Interviewer: The target is a DUF982 domain-containing protein from Mesorhizobium.

Target sequence: MARTRRFRKPIVVQPGRIDRDRVVLSVSDAAEVLLKDWPTPASKTRLAAIAACLAVIRGDKPPRVARQAFIVAAKDARILLGEQI

Starting nanobody: EVQLVESGGGLVQPGGSLRLSCAASGRIDSNYSMAWYRQAPGKGRELVAGIVFNRYTRYADSVKGRFTISRDNAKNTLYLQMNSLRPEDTAVYYCAAANIYKSGGRLYRESDLEYWGQGTLVTVSS

A model of the two together, with the target as the first chain:
Amino acid sequence: MARTRRFRKPIVVQPGRIDRDRVVLSVSDAAEVLLKDWPTPASKTRLAAIAACLAVIRGDKPPRVARQAFIVAAKDARILLGEQI
Amino acid sequence: EVQLVESGGGLVQPGGSLRLSCAASGRIDSNYSMAWYRQAPGKGRELVAGIVFNRYTRYADSVKGRFTISRDNAKNTLYLQMNSLRPEDTAVYYCAAANIYKSGGRLYRESDLEYWGQGTLVTVSS
């Protein structure tokens, strides 16, 4: 299975600490930020985004499903700076 | 292949201003994150400011509101405008850069920054 595909348009997030600022380029990047750097670990949108990333990694869903779920979670957590460039 | 050369350091009185420049040679483009680090005597390096996509900026709390990072794509040059300088800003200032695709989107960590300049000394003293 394809483990990671790049997003068409990268996502810029600031999870909290300056050394954790990230450009999210792929489903794998999104999963890493969700699992390791998320400021609101109990949030429903975070959990939904993790599930979406796993579904994409398993080959059950296209990368855009994880991208959209990640954006929803990042907005909810107030860490999203920008989508696409 | 990529070289970074800092300039603009010097001696300045408290409350003064300096503008640091970092001239980049080679293939640095918009897919690079860039940062200023500094190292005060007897201390480790610390991140001062970072920029990606020429618009998303970040600052250490200690310099926020006093320093401004910017990049001039036409000149391939990174700047740090330093205002209201304090003695604790005394340090060697380093310019650094990383290709965001090679770093996996990690922007400003010291271990992810691939290219470093030799540094320019800023001394803030009466």

All structures and effects on binding discussed here are computed, not measured.

What happens with R58F/R106G in the binder?

Designer: In CDR2, R58 hydrogen-bonds to target Q14 and the G16 backbone, lies against I18 and forms a salt bridge with D21. In CDR3, R106 touches target R22 and pairs with E32. The candidate scores far below its parent, the best design so far, and has no reliable pose. Losing those polar contacts may explain it, but neither substitution can be blamed alone.

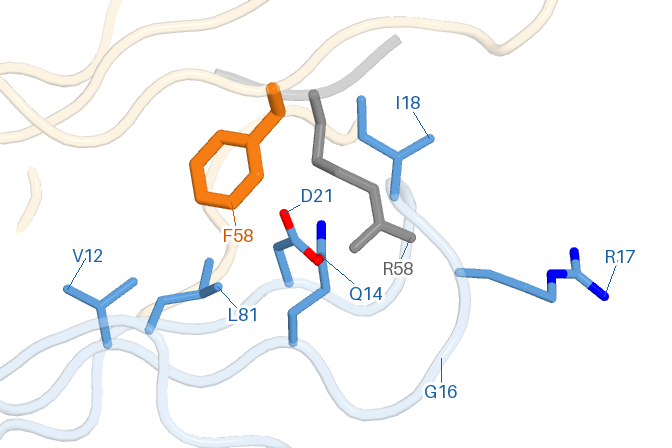
R58F near target Q14, G16, I18 and D21, with the old side chain gray, the new one orange and target residues blue. Only one of the repeated predictions is pictured each time, with dashes for its possible hydrogen bonds; the text follows the consensus of the predictions, so the two can differ.

Interviewer: What about Y56F?

Designer: This CDR2 tyrosine rests on target V12 and L81. The candidate ranks about level and is not kept. Phenylalanine retains both contacts and adds target G82, so the hydroxyl seems dispensable in this parent.

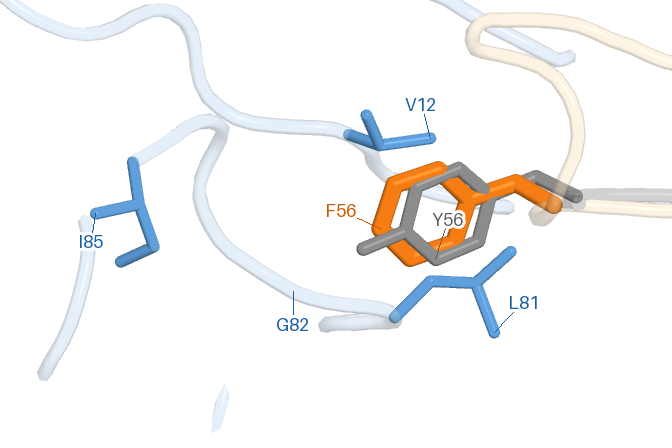
Y56F beside target V12, L81 and G82.

Interviewer: And V52D?

Designer: V52, also in CDR2, sits against V23 on a target strand. The substitution is expected to reduce affinity. Aspartate only grazes target V12, which binder Y56 stops touching. A charge probably suits this nonpolar patch poorly.

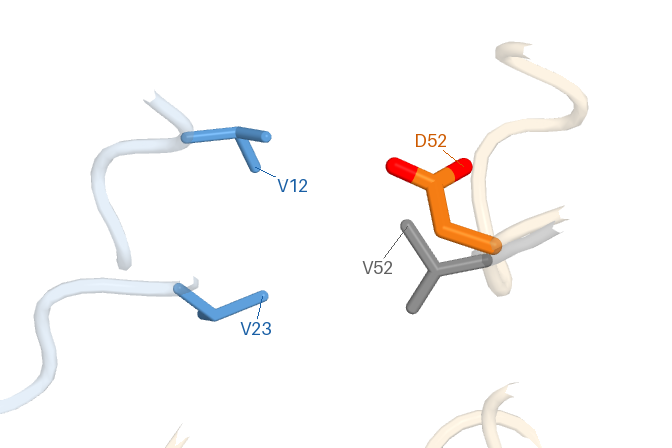
V52D with target V12 and V23.

Interviewer: How does R58Y fare?

Designer: It replaces the arginine that engages target Q14, G16, I18 and D21, and it ranks lower. Tyrosine hardly reaches Q14 and D21, while binder Y108 and R109 lose their packing on target D21 and D19, respectively. The ring apparently cannot replace arginine's charge and hydrogen bonds.

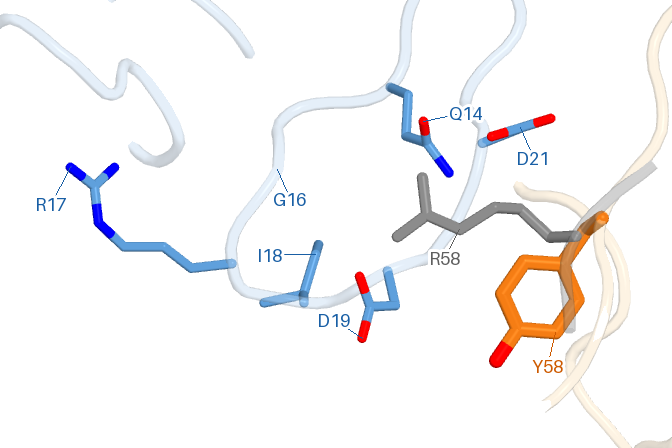
R58Y among target Q14, G16, I18 and D21.

Interviewer: What does G105I do?

Designer: This CDR3 glycine makes a backbone-to-backbone hydrogen bond with target V23. Predicted binding is essentially unchanged, so the parent stays. That bond disappears, as does the one from binder G104 to target R22. However, binder I100 gains target V23, and binder R106 switches its salt bridge from target E32 to D37. The new contacts may offset the losses.

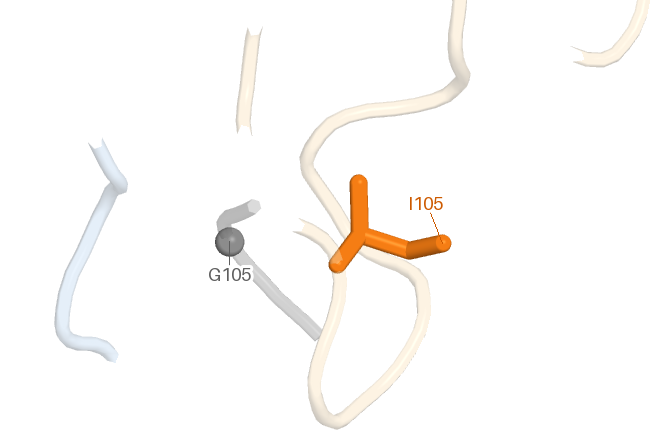
G105I, with the old binder laid onto the new pose.

Interviewer: And L113M?

Designer: L113, in CDR3, has no lasting contact with the target. The candidate ranks higher and becomes the parent. Methionine makes no steady contact either, but backbone hydrogen bonds appear from binder T57 to target Q14 and from binder L107 to target D21. Binder I100 meets target V23, while binder R106 loses target E32. The benefit may be indirect, through how the loop settles.

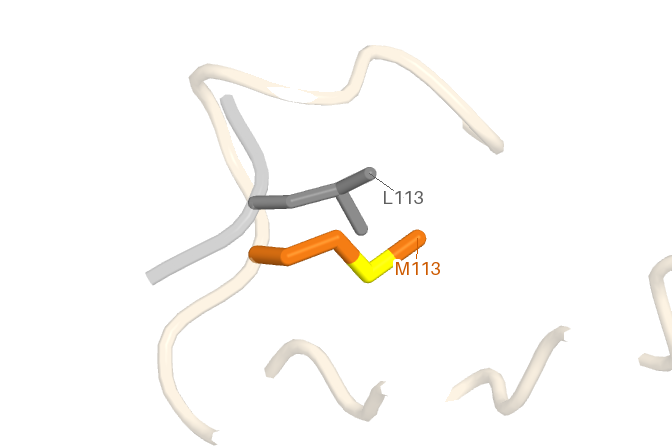
L113M, with no target residue near enough to draw.

Interviewer: What comes of Y101H?

Designer: Y101, in CDR3, touches target R6 and L25. The candidate scores about the same and is set aside. Histidine keeps only L25, which binder I100 stops touching, so the contact with target R6 seems to matter little.

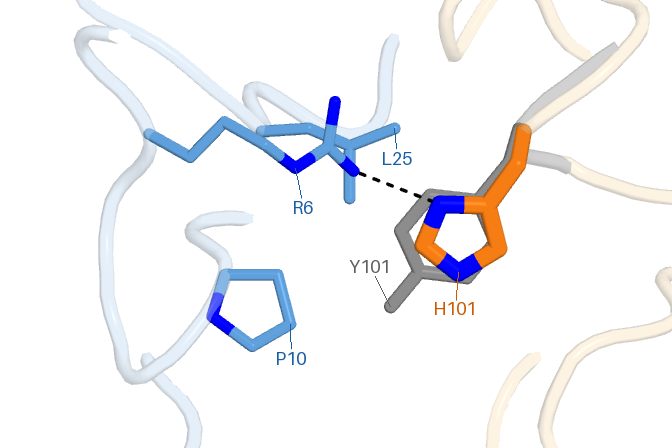
Y101H near target R6, P10 and L25.

Interviewer: How about Y59D?

Designer: Y59, in CDR2, only brushes target I18. The ranking hardly moves, and the parent stays. Aspartate is just as peripheral, which probably explains the tolerance.

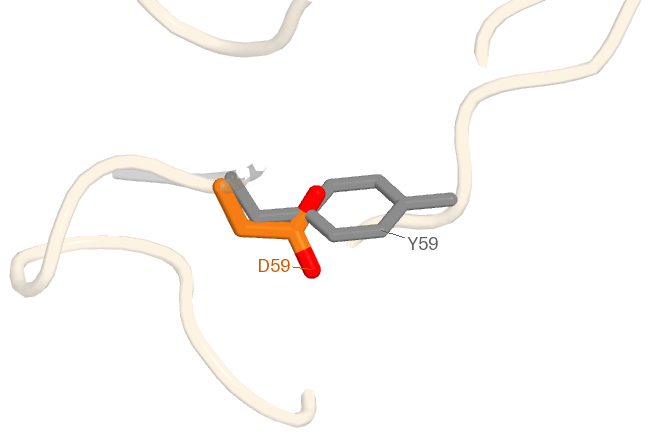
Y59D, shown without target residues.

Interviewer: What happens with F53S?

Designer: In the parent, this CDR2 ring covers target V12, V23 and Q84. By the model, the candidate is more likely to bind, and it is carried forward. Serine touches target I85 instead, binder Y56 gains a hydrogen bond to the target's Q84 backbone, and binder R109 meets target R20. A smaller side chain may let the target's C-terminal tail settle against CDR2.

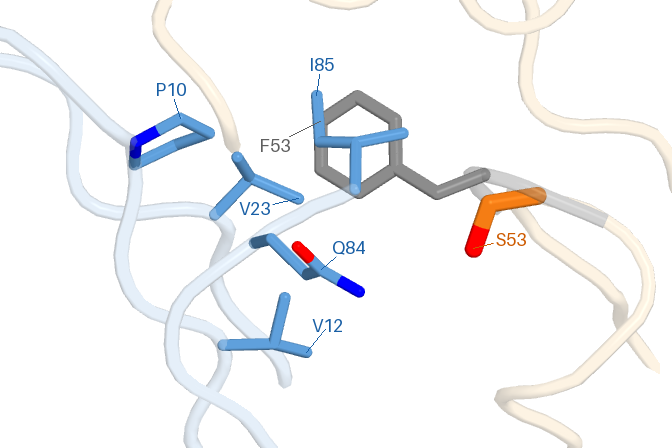
F53S with target V12, V23, Q84 and I85.

Interviewer: And Y108K?

Designer: Y108, in CDR3, leans on target D21. This candidate ranks far lower, and the model finds no convincing placement for it. Although lysine could in principle pair with aspartate, the ring's packing appears to matter more.

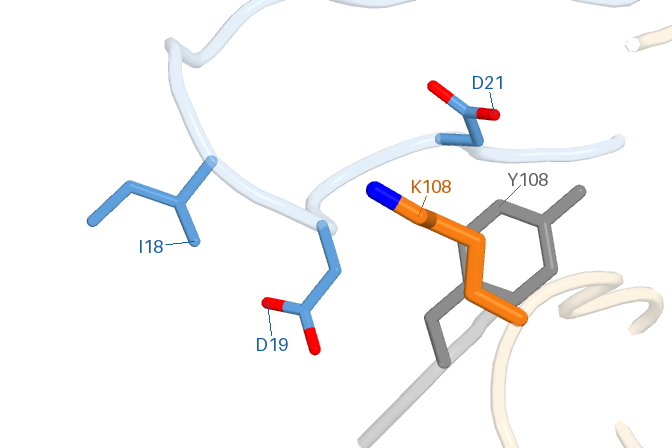
Y108K near target I18, D19 and D21.

Interviewer: What does L107Y do?

Designer: Binder L107 lies across target D21, R22 and V23, bonding backbone to backbone with D21. The substitution is expected to reduce affinity sharply. Tyrosine keeps the packing and adds target V12, but the backbone bond goes, as does binder R109's packing on target D19 and R20. The larger ring probably displaces the loop.

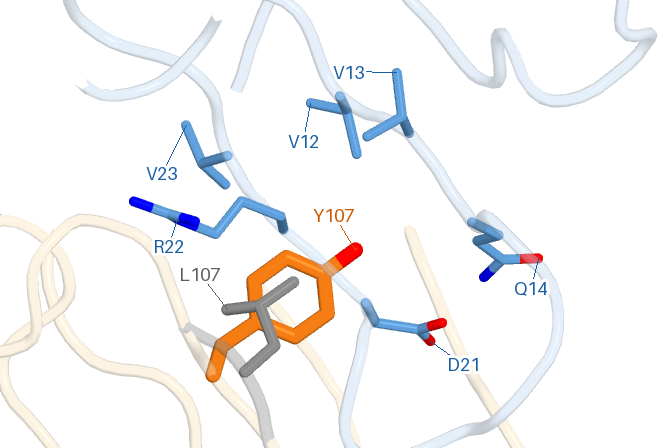
L107Y against target V12, D21, R22 and V23.

Interviewer: How does G105L fare?

Designer: The glycine still pairs with the backbone of target V23. The candidate scores far below the parent. Leucine only skims target R22 and V23, and the backbone bonds to both vanish, along with binder Y56's bond to target Q84. Isoleucine broke the same CDR3 bonds without penalty in an earlier parent, so the added disruption of CDR2 may be the difference.

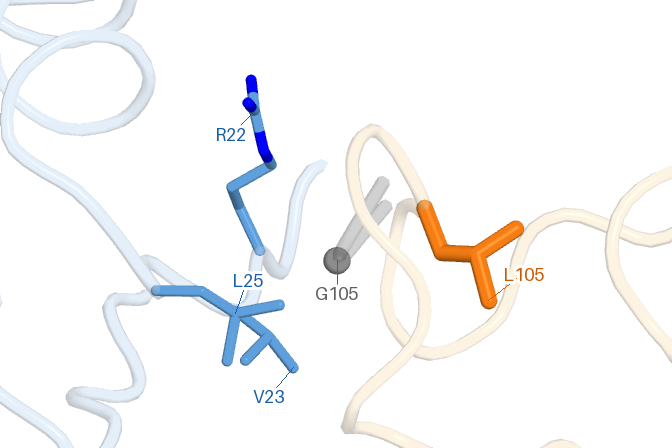
G105L beside target R22, V23 and L25.

Interviewer: What about G104K/R106Q?

Designer: Both CDR3 residues meet target R22, G104 through a backbone hydrogen bond and R106 through packing. The pair scores above the parent and is kept. Both contacts persist, while binder R109 loses its hold on target D19 and R20. Removing a positive charge beside target R22 might help, but the contacts do not explain the gain, and neither substitution is tested alone.

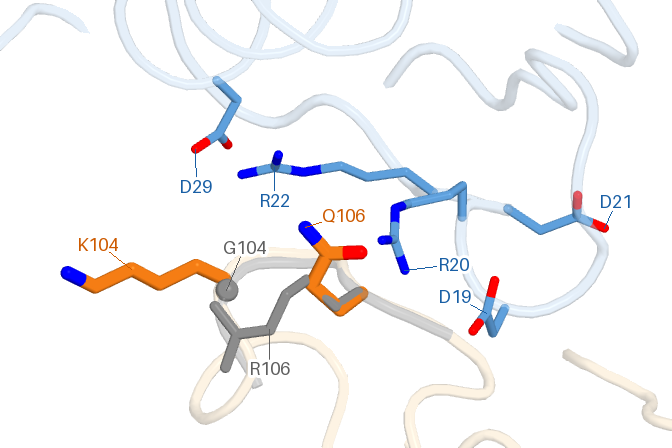
G104K/R106Q near target R20, D21, R22 and D29.

Interviewer: And Y56F/L107V?

Designer: Binder Y56 now touches target V12, L81 and G82 and bonds to the Q84 backbone, while binder L107 spans target D21 to V23. By the model, this candidate is far less likely to bind, and its pose is unresolved. Valine may be too short, but it cannot take all the blame, because Y56F was neutral before the Q84 bond existed.

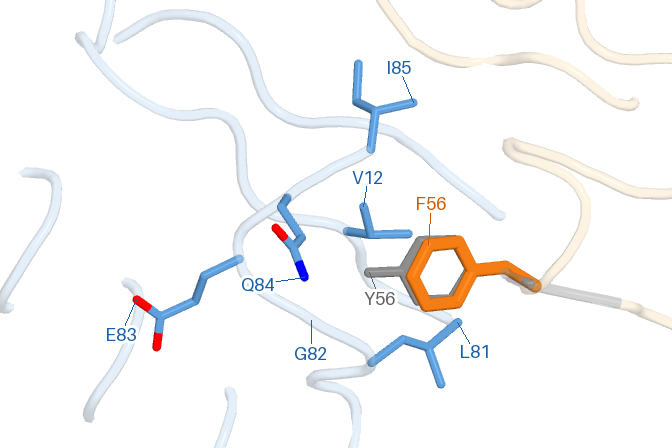
Y56F near target V12, L81 and Q84, with the variant laid onto the earlier design's pose.

Interviewer: What comes of S53L/K104S?

Designer: Binder S53 touches target I85, and the backbone of binder K104 bonds to target R22. The candidate ranks far lower. S104 keeps that bond, but L53 turns to target P10 and V12, and binder R55 and Y56 lose their contacts with target Q84. This fits a preference for a small residue at 53, though the two effects are not separated.

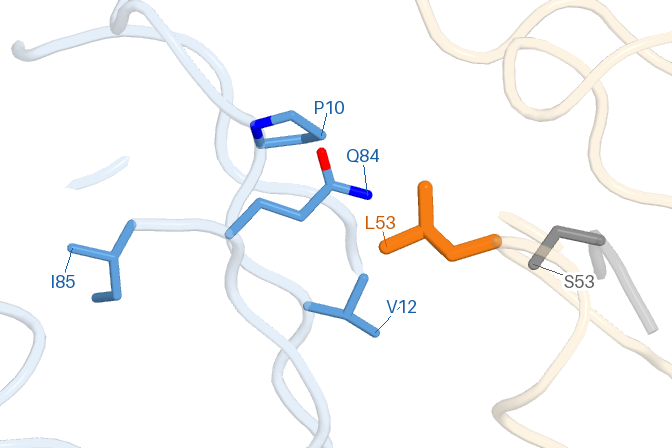
S53L with target P10, V12, Q84 and I85.

Interviewer: How about G105R?

Designer: It again replaces the glycine paired with target V23, and a large drop in affinity is expected. Arginine gains a salt bridge with target E32 and a backbone bond to R22, but the V23 bond goes. Binder R55 also loses target Q84, and binder Q106 loses target R22. As with leucine, the disturbance seems to spread to CDR2.

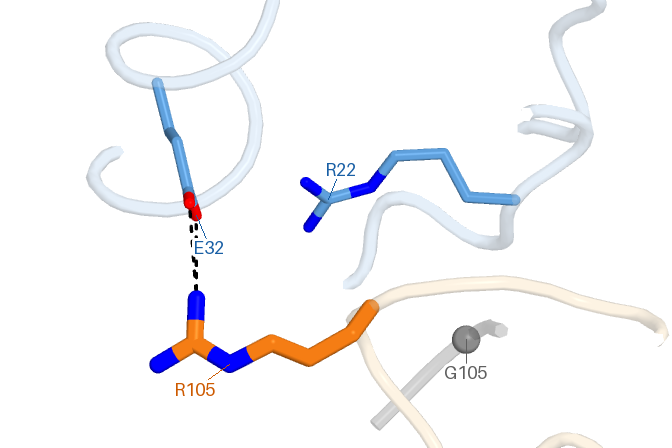
G105R near target R22 and E32, with the old binder laid onto the new pose.

Interviewer: Which design is best overall?

Designer: The one carrying F53S/G104K/R106Q/L113M. It ranks far higher than the start, with a confidently predicted interface.

Its sequence: EVQLVESGGGLVQPGGSLRLSCAASGRIDSNYSMAWYRQAPGKGRELVAGIVSNRYTRYADSVKGRFTISRDNAKNTLYLQMNSLRPEDTAVYYCAAANIYKSKGQLYRESDMEYWGQGTLVTVSS

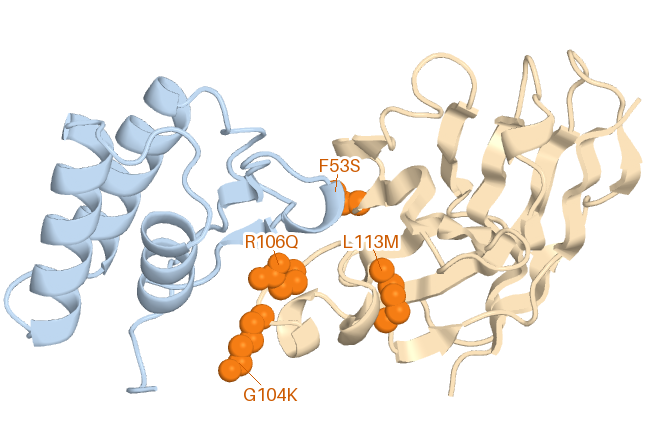
The whole final complex, with the target pale blue, the binder pale orange and the substituted side chains as orange spheres.

Interviewer: What does this target want from a binder?

Designer: The predictions favor a CDR3 whose backbone hydrogen-bonds along target D21 to V23 through binder positions 104, 105 and 107. Glycine is the safest choice at 105, with leucine at 107 and tyrosine at 108 for packing. Lysine 104 and glutamine 106 are favored as a pair, and methionine 113 seems to help indirectly.

In CDR2, they favor arginine at 58 for target Q14, G16 and D21, and valine over aspartate at 52. A small serine at 53, together with binder R55 and Y56, engages the target's tail. Binder positions 59 and 101 tolerate the substitutions tried. The changes to avoid are an aromatic ring at 58 or 107, lysine at 108, a large side chain at 105 once the tail is engaged, and probably renewed bulk at 53.